# Substitutions in a minibinder against an Asp23 family protein

The target is an Actinomycetes protein of the Asp23 family (cell envelope-related function).

Target sequence: MTPRSELTRSLLSVLDGIPGLRPASPAPSPVGGGVPWNLDALAVGIDDDLVEIRVVALALPLPPLLRAAEAALSTALEGTRWNDARLRLVVTDVDDGALAPRSRE

Starting binder sequence: HLIINEGKGEVEMTYTLENAKIALKFAERMVKNPPKGRKRVKVKIYVPYEPGDENPTVLDLNITYKKLKRFLIMLVEKLQ

Predicted structure:
Amino acid sequence: MTPRSELTRSLLSVLDGIPGLRPASPAPSPVGGGVPWNLDALAVGIDDDLVEIRVVALALPLPPLLRAAEAALSTALEGTRWNDARLRLVVTDVDDGALAPRSRE
Amino acid sequence: HLIINEGKGEVEMTYTLENAKIALKFAERMVKNPPKGRKRVKVKIYVPYEPGDENPTVLDLNITYKKLKRFLIMLVEKLQ
Repeated sequence: MTPRSELTRSLLSVLDGIPGLRPASPAPSPVGGGVPWNLDALAVGIDDDLVEIRVVALALPLPPLLRAAEAALSTALEGTRWNDARLRLVVTDVDDGALAPRSRE
Repeated sequence: HLIINEGKGEVEMTYTLENAKIALKFAERMVKNPPKGRKRVKVKIYVPYEPGDENPTVLDLNITYKKLKRFLIMLVEKLQ
């Protein structure tokens, strides 16, 4: 496991713990259904001075969700060679479920 | 700030109540009178973490005018 692959796995694990966001992965095969973790890795771009993570928003409001996500993901960079890299979070879609009329409030 | 290019189907704005209200009126008009052959709009929204943020989170969306309208309704409601 390369250091870049280890960081990718760590970032995806952190993101999995954030219920309002998911990786902005390419569409999986219709036959397969679920998205394997290696397809989720395509949402993570790692460069020497920039770590970019593309996500889909599953819930609103966005500013507190994005703030919490950035804090958690930044912690995953600590102690790695990317400790000083910029973290860039990009929301590429808002899930239809996040836009449904409020049915319980 | 706020840039709406109706001919190209593009909206670029900062995440504010004022911009959301203006963009919502645009989205409502586009849903009511849909452009022929173009149901999608490219939307870029900058969500600064704090004033002077050099690397704000970006919403970089390619969505339908219907979805943009739904999103902006909720955004205006939340920011009021």

Nothing here is measured in the lab: structures and outcomes alike are computed predictions.

1. Is the binder expected to bind worse after Tyr49→Leu than the starting design does? Prediction: no, it binds far better. In a binder loop, Tyr49 rests against target Arg67 alone. Leucine nestles among Pro63, Leu66, Arg67 and Glu70 on that target helix and adds a backbone hydrogen bond to Arg67, suggesting that a compact, branched side chain fits where the ring cannot. Elsewhere, binder Val58 gains contact with target Val90, while binder Met74 leaves target Leu99. This mutant becomes the running best.

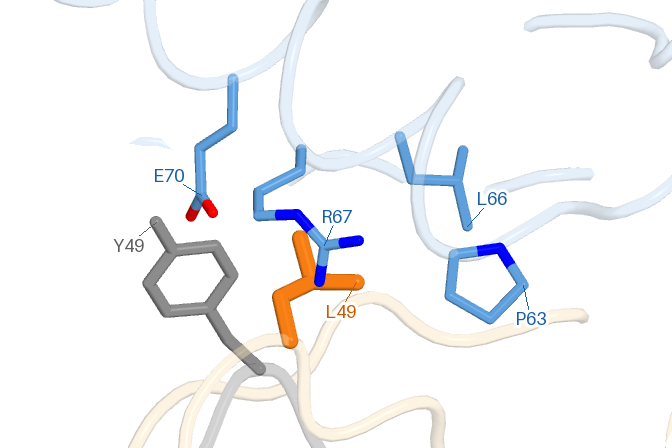
Tyr49→Leu, with the old side chain in gray, the new one in orange, and target Pro63, Leu66, Arg67 and Glu70 in blue. Here and below, any dashes link polar atoms that lie close in one sampled model; the text follows the consensus of the predictions, so the two can differ.

2. Which bin does Asn55→Glu fall into: stronger binder, weaker binder or no change? Prediction: no appreciable change. The binder's loop residue Asn55 only grazes target Arg86, whereas glutamate lies against it and forms a salt bridge. However, the backbone hydrogen bond between binder Val58 and target Leu89 disappears, which may cancel the gain. Asn55 stays.

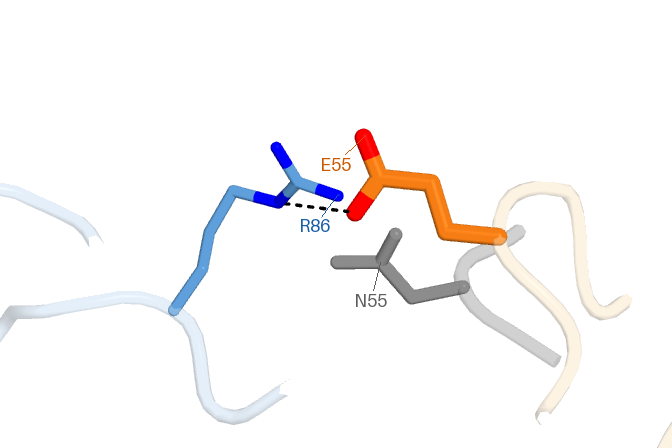
Asn55→Glu beside target Arg86.

3. How does Arg70→Trp affect the modelled bound state? Prediction: it is about as stable as before. Arg70, on the binder's second helix, leans on target Leu99, and tryptophan meets target Pro101 instead. Exchanging one nonpolar contact for another appears to be an even trade, and the running best keeps its arginine.

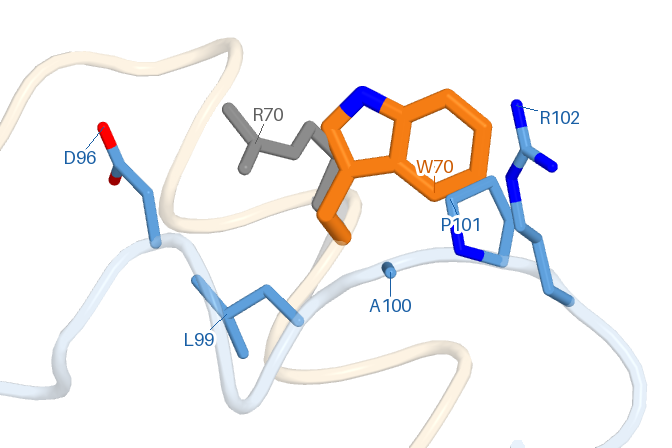
Arg70→Trp with target Leu99, Pro101 and their neighbours.

4. If we introduce Asp60→Pro, does binding go down? Prediction: yes, it drops. Asp60 sits in the binder's fourth strand and pairs with target Val91, backbone to backbone. Proline touches target Val90, but the hydrogen bond to Val91 goes, as does the one between binder Val58 and target Leu89. With no amide hydrogen and a constrained backbone, proline probably disrupts the strand pairing. It is not kept.

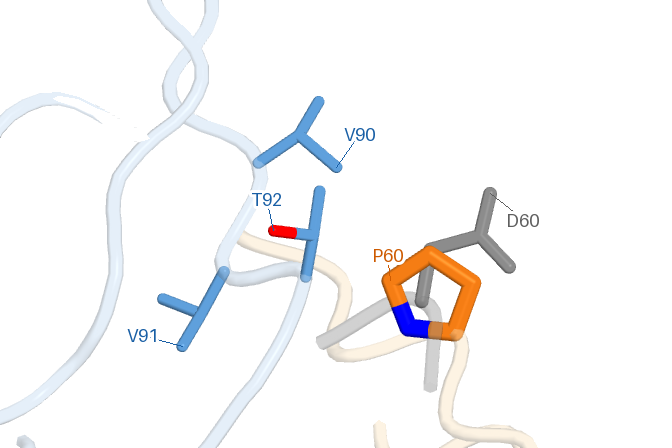
Asp60→Pro opposite target Val90, Val91 and Thr92.

5. Is Asp60→Trp likely to harm binding? Prediction: yes, likely harmful. Tryptophan preserves the backbone bond to target Val91 and adds contact with target Val90. Binder Val58, though, loses both its own contact with Val90 and its backbone bond to target Leu89. The indole seems to gain its place at the expense of the neighbouring strand pairing, and Asp60 remains.

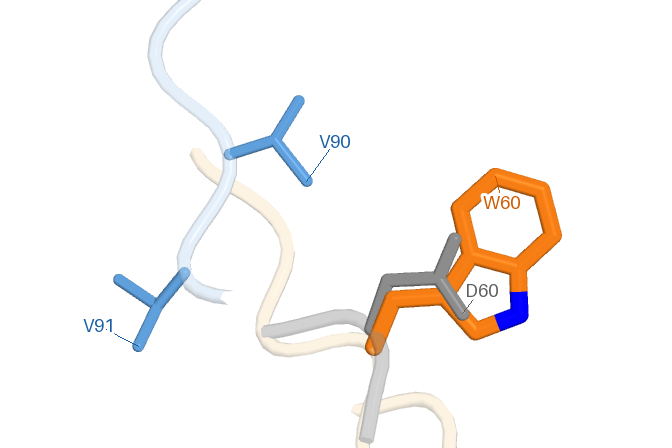
Asp60→Trp with target Val90 and Val91.

6. Is the Val47→Met/Leu61→His/Arg70→Ile mutant a worse binder than the running best? Prediction: yes, it binds far worse. Beforehand, the binder's loop residue Val47 touches target Leu66, its strand residue Leu61 lies against target Thr92 and Asp93, and its Arg70 meets target Leu99. The mutant cannot be placed on the target with confidence, so there are no new contacts to interpret and no single substitution to blame. All three are dropped.

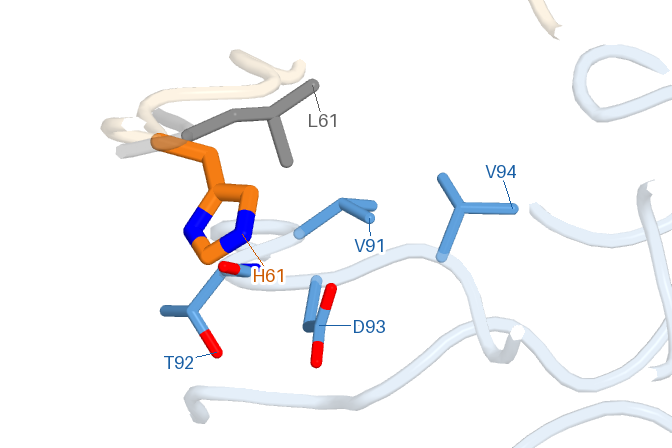
The Leu61→His substitution, with target Val91, Thr92, Asp93 and Val94.

7. Does Leu49→Thr make a stronger binder, a weaker binder or no difference? Prediction: a weaker binder. Threonine touches and hydrogen-bonds to target Glu70, but gives up leucine's contacts with target Pro63, Leu66 and Arg67. Binder Val58 also leaves target Val90, while binder Met74 regains target Leu99. A small polar group apparently cannot replace broad nonpolar packing on this helix. Leu49 is retained.

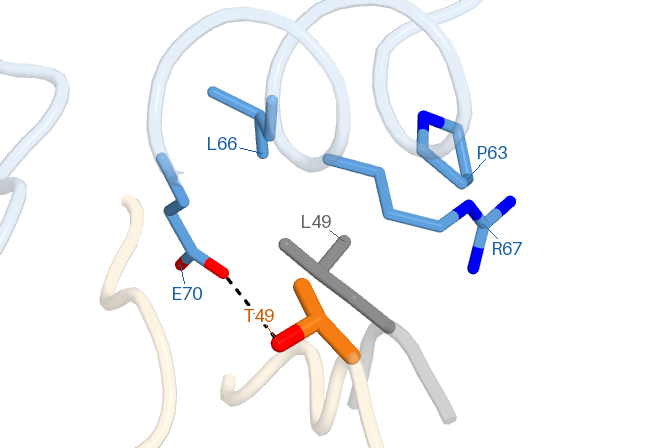
Leu49→Thr against target Pro63, Leu66, Arg67 and Glu70.

8. What is the impact of Arg70→Met on the bound state? Prediction: it is essentially unaltered. Methionine rests on target Leu99 just as arginine does. This suggests that the contact uses the hydrocarbon part of the arginine and has little need for its charge. The running best is unchanged.

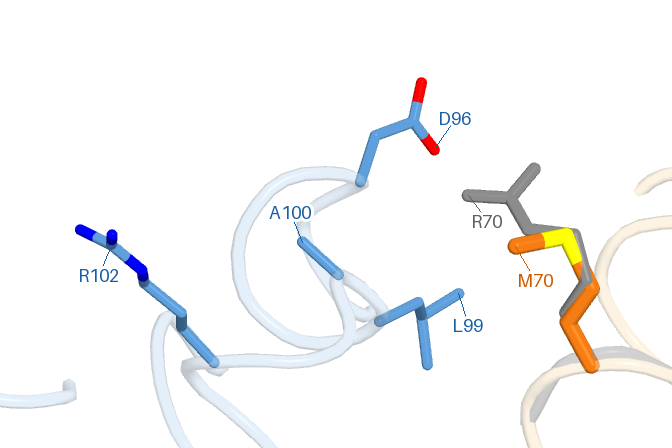
Arg70→Met near target Asp96, Leu99, Ala100 and Arg102.

9. Does binding fall if we make Thr57→Pro/Val58→Leu/Phe71→Leu? Prediction: no, it goes up. In the binder's loop, Pro57 keeps threonine's contact with target Leu66 but not with Leu89. On the binder's strand, Leu58 retains the backbone bonds to target Leu89 and Val91 while losing contact with Val90. On its helix, Leu71 touches target Leu99, where phenylalanine also reached Leu62 and Val94. These sparser contacts do not explain the gain. Proline may stiffen the approach to the strand, but the credit belongs to the set, which becomes the running best.

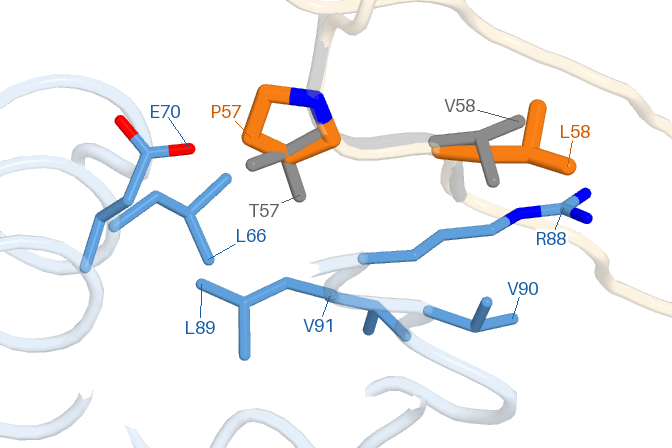
Thr57→Pro and Val58→Leu with target Leu66, Glu70 and the strand from Arg88 to Val91.

10. Should we expect Leu59→Ile/Lys67→Trp/Met74→Ile to hurt binding? Prediction: yes, it likely does. Binder Ile59 still meets target Leu62 and Val91, and binder Ile74 still meets target Leu60 and Leu99. On the binder's helix, Lys67 forms salt bridges with target Asp93 and Asp96 and a hydrogen bond to the Val94 backbone. Tryptophan trades these for packing on target Val94 and a hydrogen bond to Asp96, keeping the contact with Leu99; binder Leu61 also gains contact with Val94. Losing a positive charge between two acids is a plausible cause, although it is not tested alone. The set is discarded.

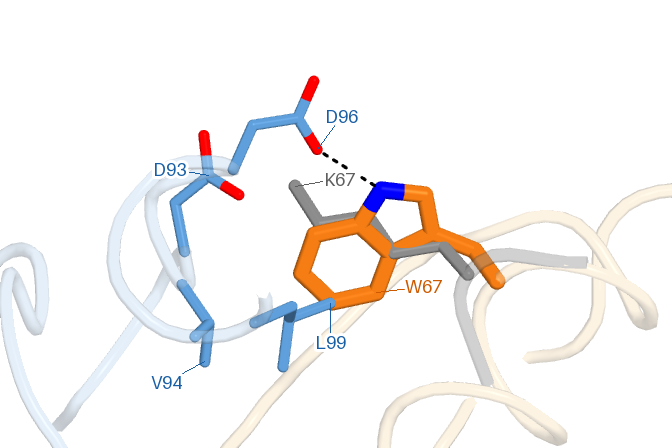
Lys67→Trp among target Asp93, Val94, Asp96 and Leu99.

11. Does Glu50→Asp leave the binder worse than the running best? Prediction: no, it binds about the same. Glu50, in a binder loop, hardly reaches target Arg67, while aspartate makes a salt bridge with it. Surface charge pairs often gain little over their interactions with water, which could be the case here. Glu50 stays.

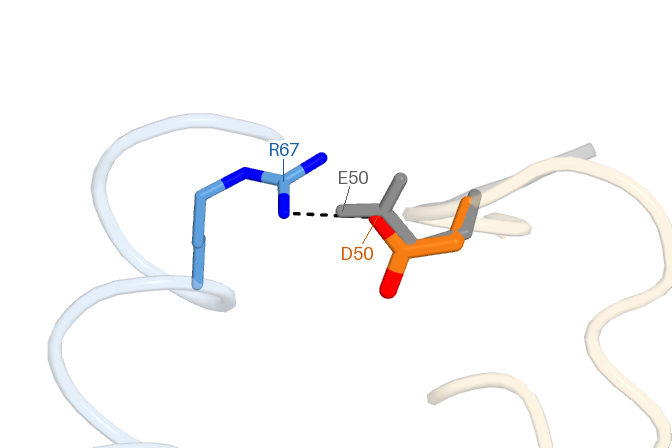
Glu50→Asp beside target Arg67.

12. Where does Leu49→Ser/Asn55→Tyr/Leu61→Ile belong: stronger, weaker or unchanged? Prediction: a far weaker binder. Serine merely brushes target Glu70, abandoning leucine's packing along the helix and its backbone bond to target Arg67. Binder Asn55, which in the running best lies against target Arg86 and hydrogen-bonds to the Leu87 backbone, keeps only the Arg86 contact as tyrosine. Binder Ile61 preserves the contacts with target Thr92 and Asp93. The earlier threonine mutant makes position 49 the leading suspect, though the others may contribute. None is carried forward.

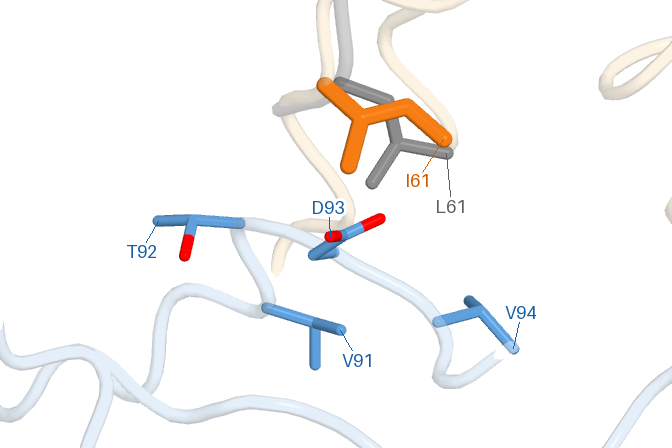
Leu61→Ile with target Val91, Thr92, Asp93 and Val94.

13. How would you describe the effect of Asp60→Tyr on the bound state? Prediction: its stability is about the same. Tyrosine maintains the backbone bond to target Val91, and the neighbouring strand bonds survive. Proline and tryptophan, tried on an earlier running best, both cost the bond to target Leu89, so intact pairing seems to matter more here than charge or size as such. Asp60 is kept.

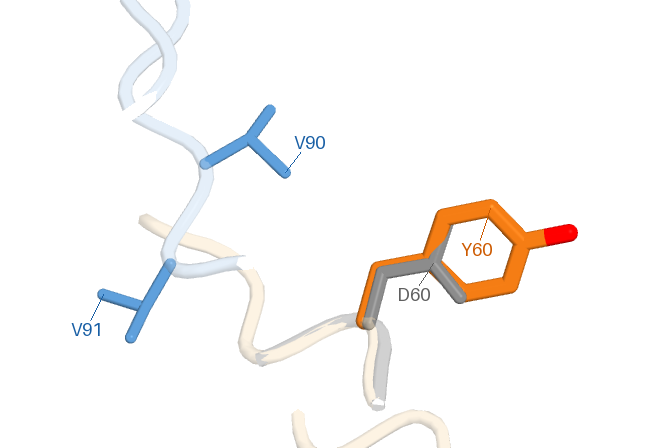
Asp60→Tyr opposite target Val90 and Val91.

14. If we put in Leu58→Ile, does binding drop? Prediction: no, it holds steady. Both residues make the same backbone hydrogen bonds to target Leu89 and Val91. This binder position appears to work mainly through its main chain, which either isomer can supply. The running best keeps leucine.

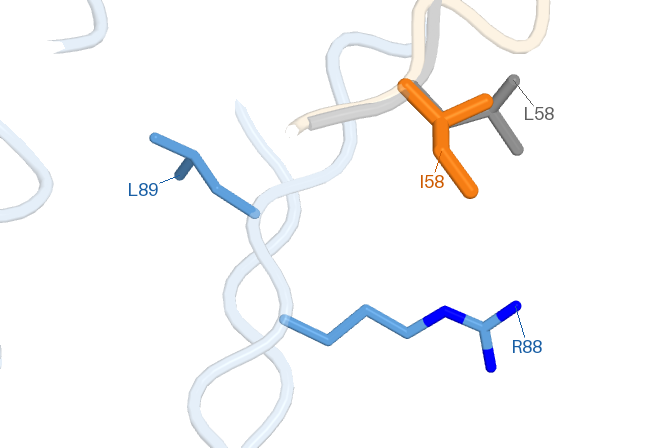
Leu58→Ile alongside target Arg88 and Leu89.

15. Is Glu50→Pro likely to be harmful to binding? Prediction: yes, likely very harmful. Glutamate has only a glancing contact with target Arg67, and proline makes no lasting contact at all. The more telling loss is next door, where binder Leu49 no longer forms its backbone hydrogen bond to Arg67. Since aspartate is tolerated, the likely problem is that proline restricts the loop shape that positions Leu49. The substitution is set aside.

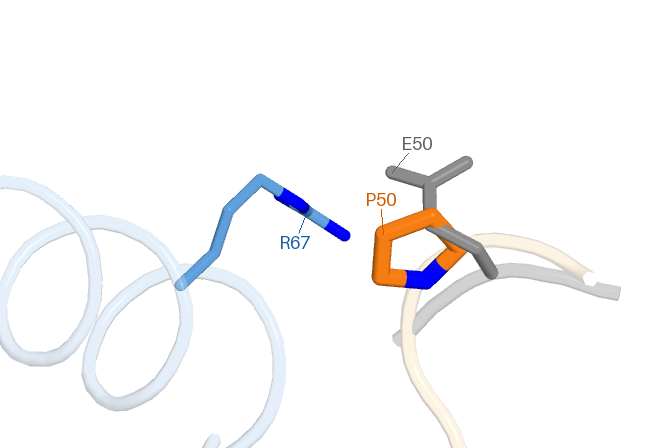
Glu50→Pro near target Arg67.

16. Is binding worse after Tyr15→Met/Leu59→Tyr/Leu61→Ala than in the running best? Prediction: yes, it is worse. In a binder loop, Met15 touches target Pro63 as tyrosine did. On the binder's strand, Tyr59 keeps target Val91 but exchanges Leu62 for Asp93 and Val94. Binder Ala61 scarcely reaches target Thr92, where leucine covered both Thr92 and Asp93. Poorer packing at either strand position could be responsible, and this mutant cannot separate them. The running best stands.

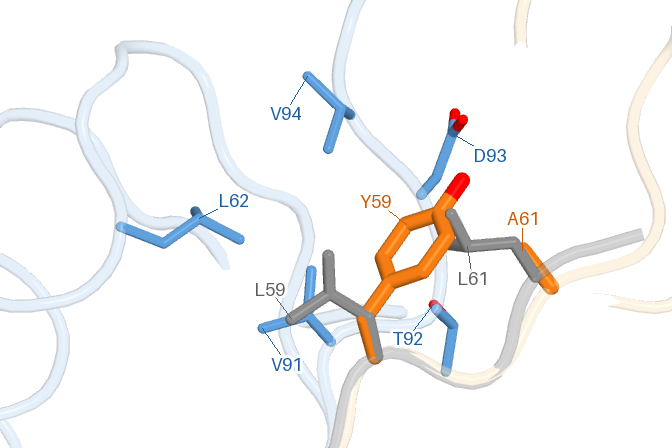
Leu59→Tyr and Leu61→Ala with target Leu62 and Val91 through Val94.

17. Would you class Lys78→Asp as a stronger binder, a weaker binder or no change? Prediction: a stronger binder. Both side chains, on the binder's second helix, rest against target Pro61, so the contacts do not account for the difference. Reversing the charge might suit the nearby target Arg102, but no salt bridge from Asp78 appears. This mutant becomes the running best.

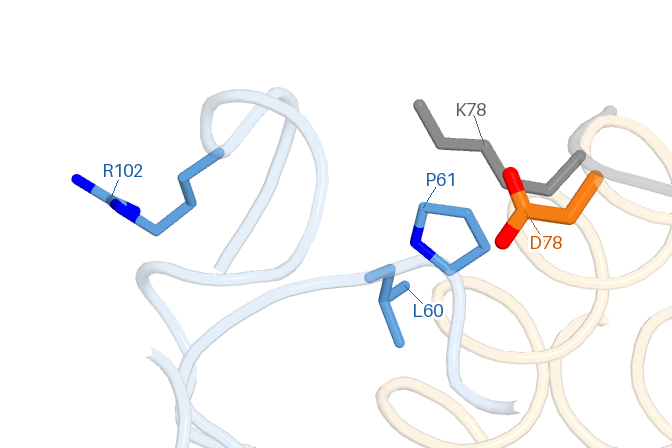
Lys78→Asp with target Leu60, Pro61 and Arg102.

18. What does Arg70→Ile do to the bound state? Prediction: it leaves it about as stable. Isoleucine takes over arginine's contact with target Leu99, while binder Leu71 loses a contact it makes with target Val94 in the running best. This tolerance hints that the trouble in mutant 6 comes from position 47 or 61, although the surrounding sequence has since changed. Arg70 stays.

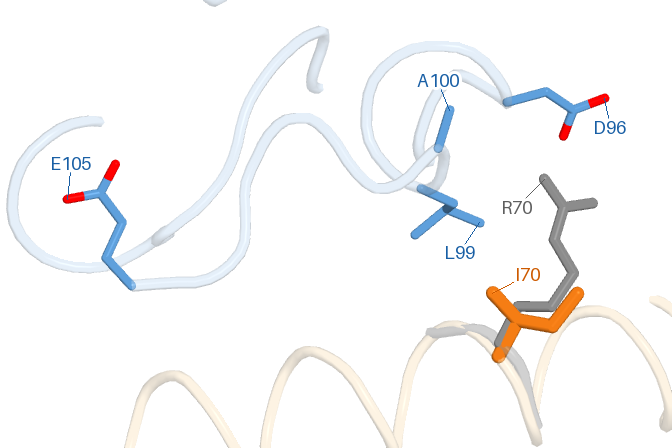
Arg70→Ile near target Asp96, Leu99, Ala100 and Glu105.

The best design overall is mutant 17, which carries Tyr49→Leu/Thr57→Pro/Val58→Leu/Phe71→Leu/Lys78→Asp. It is predicted to bind far better than the starting design, and its interface is modelled with confidence.

Final binder sequence: HLIINEGKGEVEMTYTLENAKIALKFAERMVKNPPKGRKRVKVKIYVPLEPGDENPPLLDLNITYKKLKRLLIMLVEDLQ

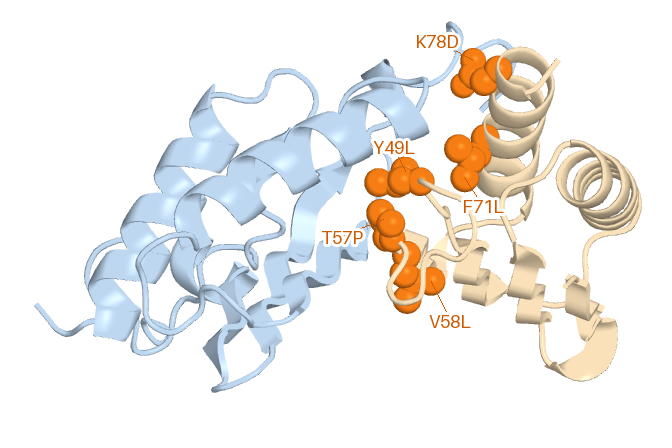
The final complex, with the target in pale blue, the binder in pale orange, and the side chains that differ from the start as orange spheres.

What does this target want from a binder? The predictions most clearly favor leucine at binder position 49, over an aromatic or small polar residue, to cover target Pro63, Leu66, Arg67 and Glu70. They also favor a strand whose backbone at positions 58 and 60 pairs with target Leu89 and Val91, and aspartate over lysine at binder position 78. Evidence from combined substitutions is less direct, but supports the binder's leucines at 59 and 61, its Lys67 facing target Asp93 and Asp96, and its Pro57, Leu58 and Leu71 as a group.

Binder position 70 accepts every replacement tried alone, and new salt bridges from positions 50 or 55 bring no clear predicted gain. The predictions disfavor changes that cost backbone hydrogen bonds with nothing substantial in return, notably proline at binder position 50 and proline or tryptophan at 60.